Nanobody variants against a bacterial DUF7768 protein

How does a binder grip a surface where greasy side chains lie among charged and polar ones, beside a strand whose backbone offers hydrogen bonds? This site on a bacterial DUF7768 domain-containing protein poses that problem to a nanobody (VHH). All structures and binding outcomes here are computed predictions, not measurements.

Target sequence: MKRVFICSPFAGDIERNVEVAKKLCRMAMDQGYAPFAPHLLYPRFVDDHDPQQRSAGISCGLAYMETCSEVWAFTGNGISKGMQQELSHAREIGQTIVEIHEVE

Starting nanobody: QWQLVESGGGLVQAGGSLRLSCTASGFAVSNVISAWYRQTAGNEREWVAFILTDGSTAYAKSVKGRFTISRDNAKNTVYLQMNSLKPEDTAVYYCATKSPNTPSPDNDHWGQGTPVTVSS

The predicted pose of the binder on its target:
């Protein structure tokens, strides 16, 4: 089963951003991918307001990105600093990036 | 026997509009994920948009705000409304479907394609 990394915003309007991330994950599952959204997981046990913990969470997500077949980047609400790190890494390791602008 | 038939392609000037249709037979479009892809000569097919069984939609960045996917279950037809067309949109457009919640992202059925040419 092919894996897809979900790259979308978290910080800011967290509730709205979580709903978008959940929808992207559901869409990926419907499409037959195994989605991975680190920002739906790591905030449950790391403090995003602590810079060291936030950095550790990002590093863990990047380790899993390396096992994914592609990256789905939701760009419709802008590109956060965390997303910039994830997209930069995806480009470095030659991952296919699918840019999604709108989901409804 | 199942079938997907695209129509509505053609030649259009930049800035113009086209509506593509994809009519299914042998299965109901309400039970599947439907998508539009496009392909230029010598390149891989590029995903454009999809619509899920619950009506949720997603669009590629390349067609941002210009294209709309929709479905009419009574006519068993999926549409792609293409507005503000650019020469870069010139391609053969394919509709495709797949059963949801399967362990493969591969589409089950493909149409034969409908060519779209956007002149500058």
């Amino acid at each position: 089963m092919k894996r897809v990394f979900i790259c979308s915003p978290f910080a800011g309007d967290i509730e709205r951003n979580v709903e978008v991330a959940k929808k992207l994950c559901r869409m990926a599952m419907d499409q037959g991918y195994a989605p991975f959204a680190p920002h739906l997981l790591y905030p449950r046990f790391v403090d995003d307001h602590d810079p060291q913990q936030r950095s550790a969470g990002i590093s863990c997500g990047l380790a899993y990105m390396e096992t994914c077949s592609e990256v789905w980047a939701f760009t419709g609400n802008g590109i956060s600093k965390g997303m910039q790190q994830e997209l930069s890494h995806a480009r470095e390791i030659g991952q296919t990036i699918v840019e999604i602008h709108e989901v409804e | 026997q199942w079938q997907l038939v695209e129509s509505g392609g053609g030649l259009v000037q930049a800035g113009g509009s086209l509506r593509l249709s994809c009519t299914a037979s042998g299965f109901a479009v309400s039970n599947v994920i439907s998508a539009w892809y496009r392909q230029t000569a010598g390149n891989e097919r590029e995903w454009v948009a999809f619509i899920l069984t619950d009506g949720s939609t997603a669009y590629a960045k390349s067609v941002k705000g210009r294209f709309t996917i929709s479905r009419d279950n009574a006519k068993n037809t999926v549409y792609l409304q293409m507005n503000s067309l650019k020469p870069e949109d010139t391609a053969v457009y394919y509709c495709a479907t797949k059963s949801p919640n399967t362990p493969s992202p591969d589409n089950d059925h493909w149409g034969q394609g409908t060519p779209v040419t956007v002149s500058s």

Numbering runs sequentially along each chain, without an antibody scheme, and residues belong to the binder unless assigned to the target. Each design is made from and compared with the reference, the best so far, initially the starting nanobody.

1. What does K98R do in CDR3, where Lys98 rests against target Gln31? The design ranks far worse, with no reliable binding pose. Since the charge is conserved, arginine's broader tip may be the difficulty.

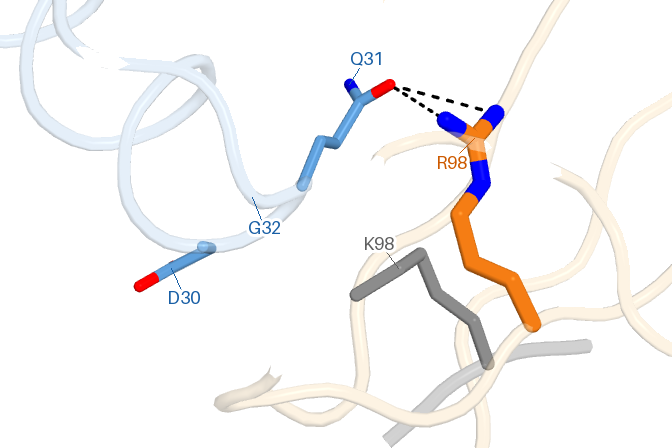
K98R near target Asp30, Gln31 and Gly32, with the old side chain gray, the new one orange and target residues blue. Here and below, any dashes link polar atoms that lie close in one sampled model; a bond that most other predictions lack is treated as absent in the text.

2. How does S56W+S104N fare? Ser56 in CDR2 grazes target Lys23, Met27 and Glu104, while Ser104 in CDR3 grazes target Gln31 and Gly32. The pair ranks far worse and cannot be placed with confidence. Either serine may occupy a space too tight for its replacement.

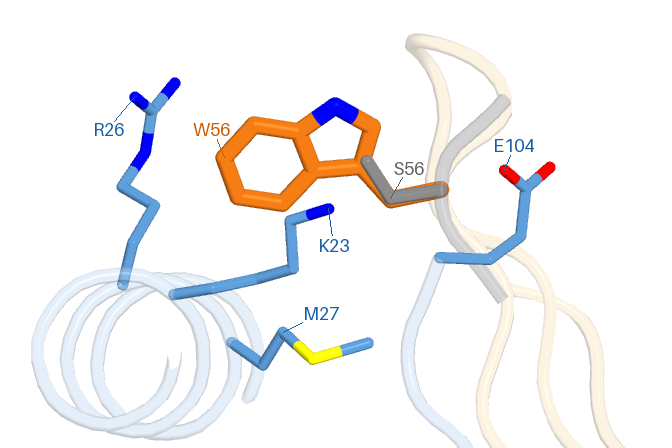
S56W beside target Lys23, Arg26, Met27 and Glu104.

3. What about S56L+T102D? Ser56 has the same light contacts, and Thr102 in CDR3 brushes target Met1, Met29 and Gly32. This also ranks far worse, leaving the pose uncertain. The lost serine hydroxyl, extra bulk or new negative charge could each be responsible.

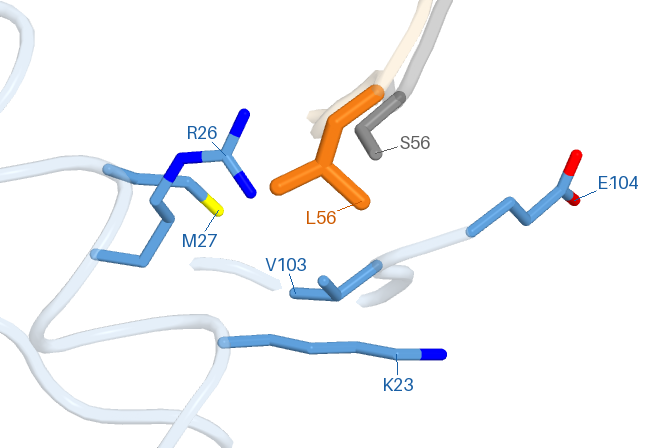
S56L beside target Lys23, Arg26, Met27, Val103 and Glu104.

4. What follows from L52P, at a CDR2 leucine lying against target Met27? The design ranks far worse, and no convincing complex emerges. Proline probably sacrifices a nonpolar contact while distorting the backbone.

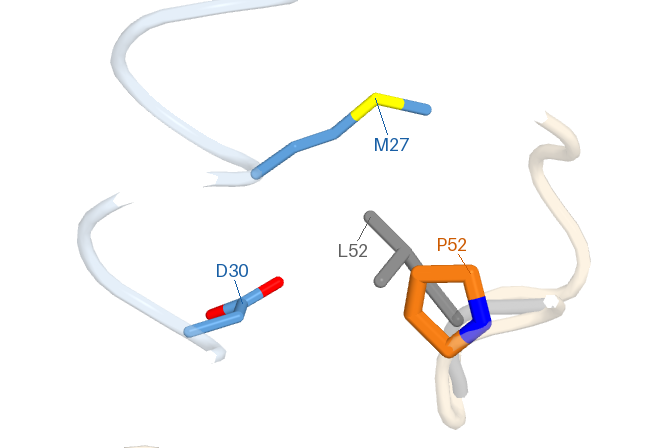
L52P with target Met27 and Asp30.

5. How does K98H, replacing the lysine against target Gln31, compare? It ranks far worse, without a dependable pose. Histidine is shorter, stiffer and mostly neutral, so it plausibly cannot reproduce lysine's fit.

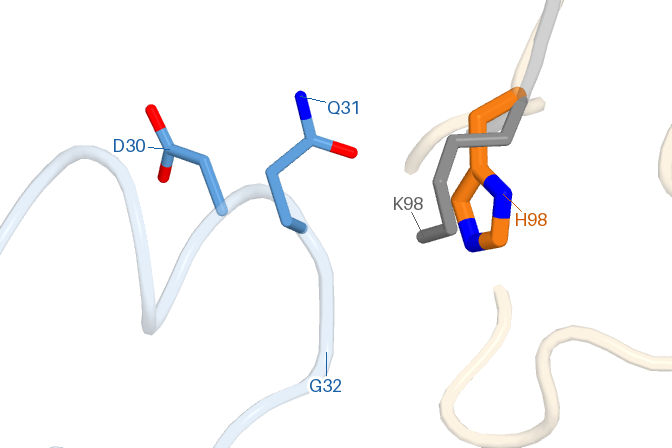
K98H overlaid on the reference pose, near target Asp30, Gln31 and Gly32.

6. What happens with T57I, where CDR2 forms a backbone-to-backbone hydrogen bond with target Glu104? The design ranks better and becomes the reference. Ile57 makes the same bond, so contacts do not explain the gain. Isoleucine may favor the extended backbone shape needed for strand pairing.

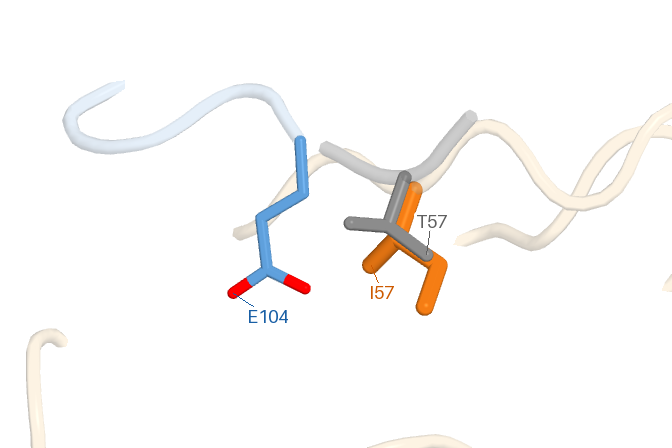
T57I next to target Glu104.

7. Where does F50W+T102V land? Phe50 in CDR2 presses on target Met27 and Gln31, and Thr102 now skims only target Gly32. The pair ranks better, and both mutations carry forward. Trp50 meets target Gln31, Trp72 and Ile100, Val102 stays peripheral, and Lys98 gains a hydrogen bond to target Gln31. The larger ring may bury more nonpolar surface, though this design alone cannot assign credit.

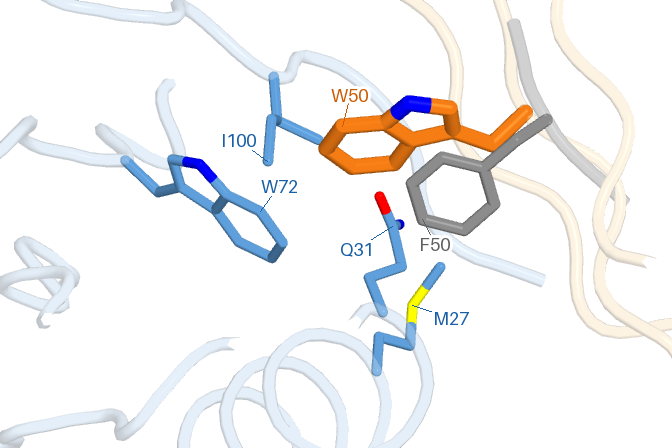
F50W among target Met27, Gln31, Trp72 and Ile100.

8. What is the effect of K98L+S99L? Lys98 lies against target Gln31 and hydrogen-bonds to it, while Ser99 just reaches target Asp30. The result ranks far worse, with no trustworthy pose. Leucine's side chain cannot supply that bond, a plausible cause, although S99L may contribute.

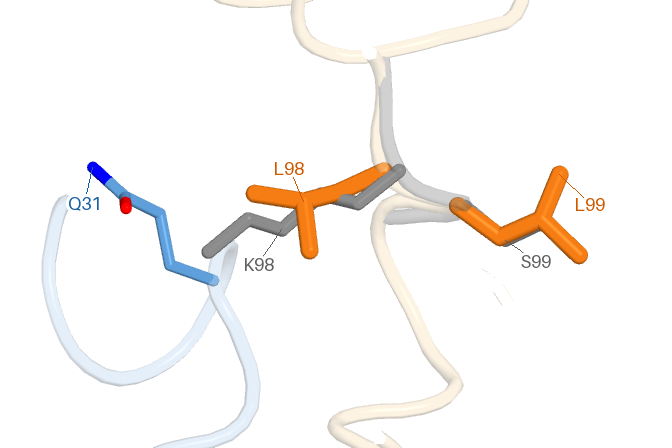
K98L+S99L overlaid on the reference pose, beside target Gln31.

9. How does W50F+P105A do? Trp50 contacts target Gln31, Trp72 and Ile100, and Pro105 in CDR3 sits against target Lys2 and Tyr33. It ranks worse. Phe50 returns to target Met27 and Gln31, Ala105 keeps only target Tyr33, and Lys98 shifts its bond to the backbone of target Gln31. Reduced packing at either mutated position could account for the drop.

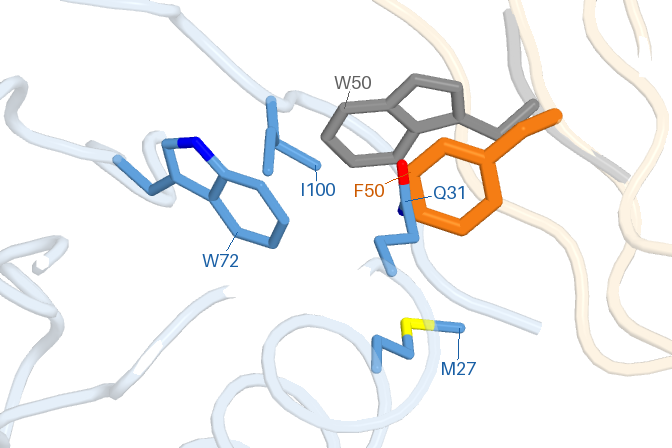
W50F, from W50F+P105A, with target Met27, Gln31, Trp72 and Ile100.

10. And W50F+P103G, which alters that same tryptophan and a CDR3 proline resting on target Met1? This ranks worse too. Phe50 again loses target Trp72 and Ile100, and Gly103 only brushes target Met1 and Gly32, although Lys98 adds a bond to the backbone of target Gln31. Glycine may also loosen the loop.

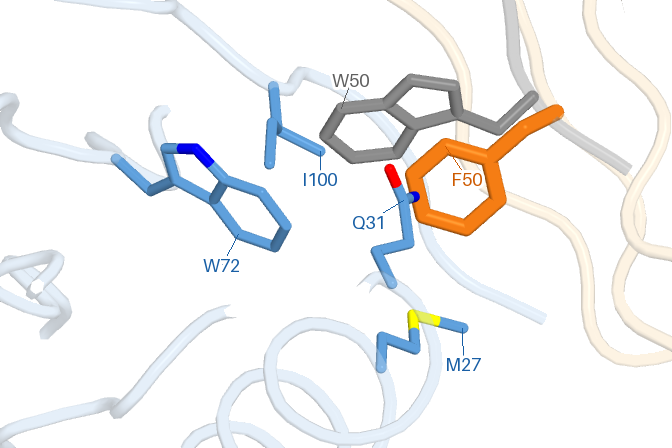
W50F, from W50F+P103G, with target Met27, Gln31, Trp72 and Ile100.

11. What does W50F do alone to the ring touching target Gln31, Trp72 and Ile100? The design ranks worse, with Phe50 back on target Met27 and Gln31. This isolates tryptophan's advantage over phenylalanine, probably its longer reach, and leaves the cost of P105A and P103G unsettled.

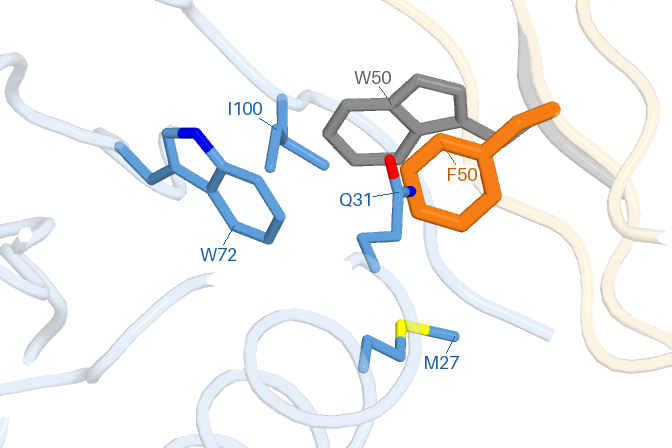
W50F with target Met27, Gln31, Trp72 and Ile100.

12. What comes of W50N+V102L? Trp50 has those same neighbors, and Val102 lightly touches target Gly32. The pair ranks far worse and yields no credible pose. A polar amide probably suits this largely greasy patch poorly, but Leu102 cannot be cleared of blame.

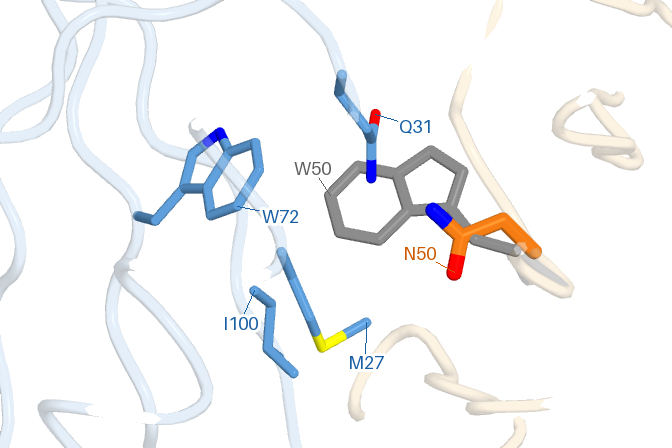
W50N overlaid on the reference pose, among target Met27, Gln31, Trp72 and Ile100.

13. How does I57K affect the position whose backbone pairs with target Glu104? It ranks about the same, so the reference keeps Ile57. Lys57 preserves the bond and also leans against that glutamate. A contact made through the backbone evidently tolerates quite different side chains.

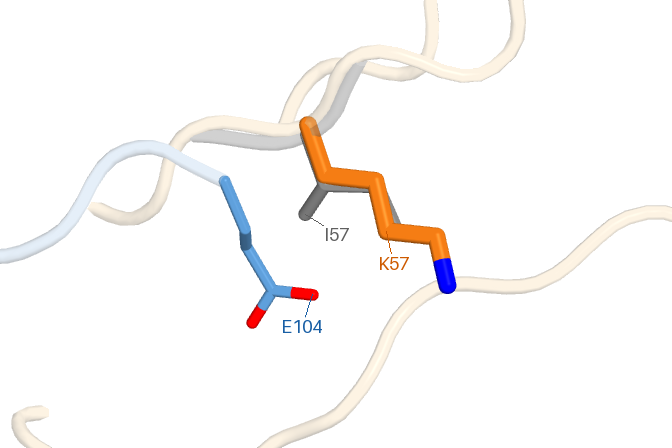
I57K next to target Glu104.

14. What does W50Y bring in place of the tryptophan on target Gln31, Trp72 and Ile100? It ranks far worse, and its placement is unreliable. Because phenylalanine costs less, the likely culprit is tyrosine's hydroxyl, which may clash or be buried without a partner.

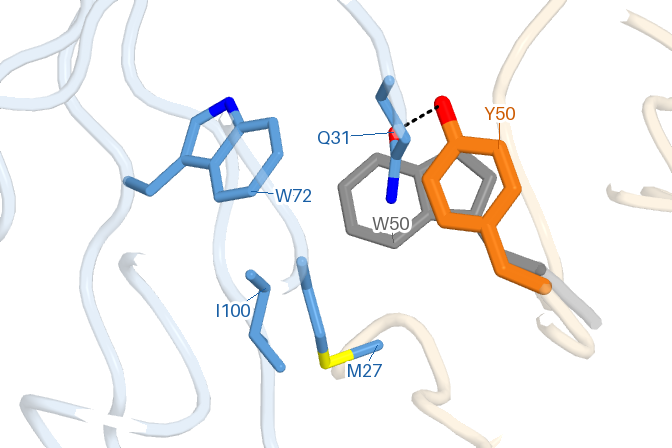
W50Y among target Met27, Gln31, Trp72 and Ile100.

15. How about I33D+S104M? Ile33 in CDR1 lies against target Asp30 and Gln31, and Ser104 skims target Gln31 and Gly32. The design ranks far worse, lacking a well-defined complex. Repulsion between Asp33 and target Asp30 is plausible, as is crowding by Met104.

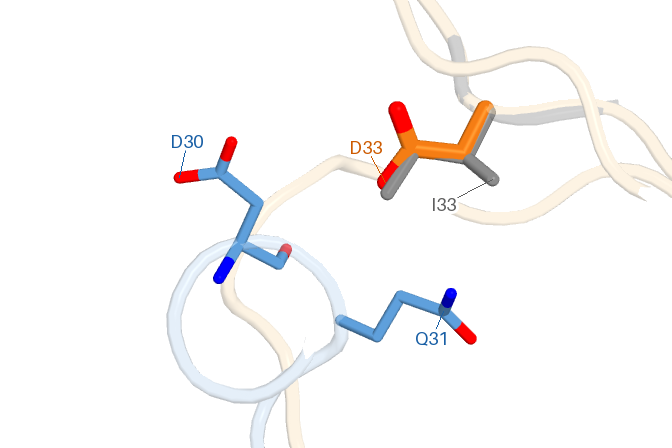
I33D overlaid on the reference pose, near target Asp30 and Gln31.

16. Where does W50V+N107Y stand? Trp50 contacts target Gln31, Trp72 and Ile100, whereas Asn107 in CDR3 has no consistent target partner. The pair ranks better and becomes the reference. Val50 only grazes target Met27 and Gln31, and Tyr107 grazes the latter. Leu52 now settles against target Gln31 and Ser56 against target Met27, while Ile33 leaves target Asp30 and Lys98 loses its bond to the side chain of target Gln31. A small nonpolar residue may let CDR2 sit closer, but the contacts do not clearly explain the gain, and neither mutation is tested alone.

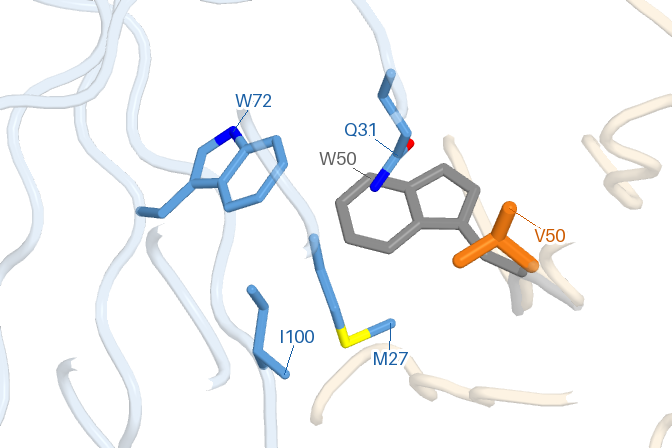
W50V among target Met27, Gln31, Trp72 and Ile100.

17. What results from K98S+P105D? Lys98 hydrogen-bonds to the backbone of target Gln31, and Pro105 rests on target Lys2 and Tyr33. This ranks far worse, with no dependable pose. Serine is probably too short for the bond, and aspartate may be a poor substitute for proline against an aromatic ring.

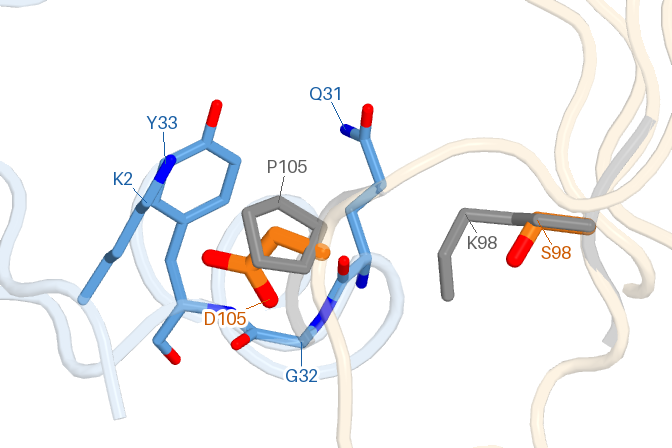
K98S+P105D overlaid on the reference pose, with target Lys2, Gln31, Gly32 and Tyr33.

18. How does I33K+V50Y compare? Ile33 presses on target Gln31, and Val50 brushes target Met27 and Gln31. The design ranks far worse and finds no convincing placement. Tyr50 already fares badly alone and may suffice to explain this, leaving the effect of Lys33 unknown.

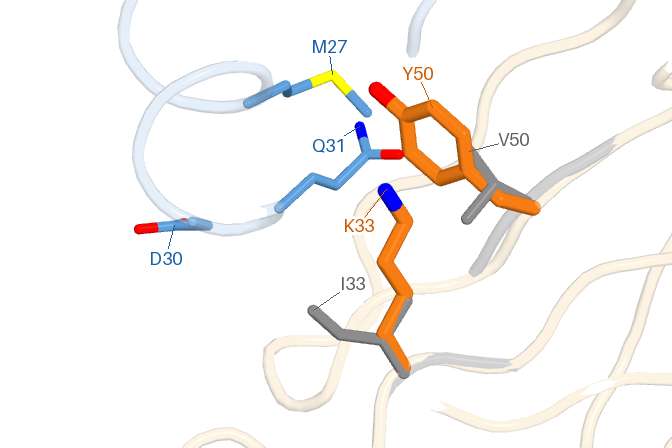
I33K+V50Y with target Met27, Asp30 and Gln31.

Design 16 is the best overall. It carries F50V+T57I+T102V+N107Y relative to the start, ranks far better than it, and has a confidently predicted interface.

Its sequence: QWQLVESGGGLVQAGGSLRLSCTASGFAVSNVISAWYRQTAGNEREWVAVILTDGSIAYAKSVKGRFTISRDNAKNTVYLQMNSLKPEDTAVYYCATKSPNVPSPDYDHWGQGTPVTVSS

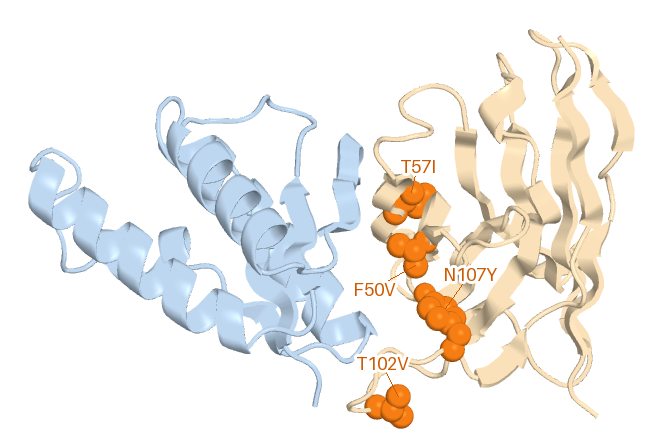
The whole final complex, with the target pale blue, the binder pale orange and side chains that differ from the start as orange spheres.

What does this target want from a binder? The predictions favor backbone pairing along its strand: Ile57 with target Glu104, Tyr59 with target His101 and Glu102, and Lys61 with target Glu99, which it also holds in a salt bridge. Position 57 takes isoleucine or lysine about equally. Alongside, Trp47 covers target Val98 and Ile100, and Lys64 meets target His101.

Around the target helix, they favor nonpolar Ile33 and Leu52, a small Ser56 that hydrogen-bonds to target Lys23, and Lys98 reaching target Gln31, with Pro105 nearby on target Lys2 and Tyr33. Position 50 does best when hydrophobic, as tryptophan or, better still when paired with Tyr107, valine.

The clearest things to avoid in these predictions are replacing Lys98, proline at 52 and tyrosine at 50. Charge at 33, bulk at 56 or 104, asparagine at 50 and aspartate at 102 or 105 also look unfavorable, though that evidence comes only from paired mutations.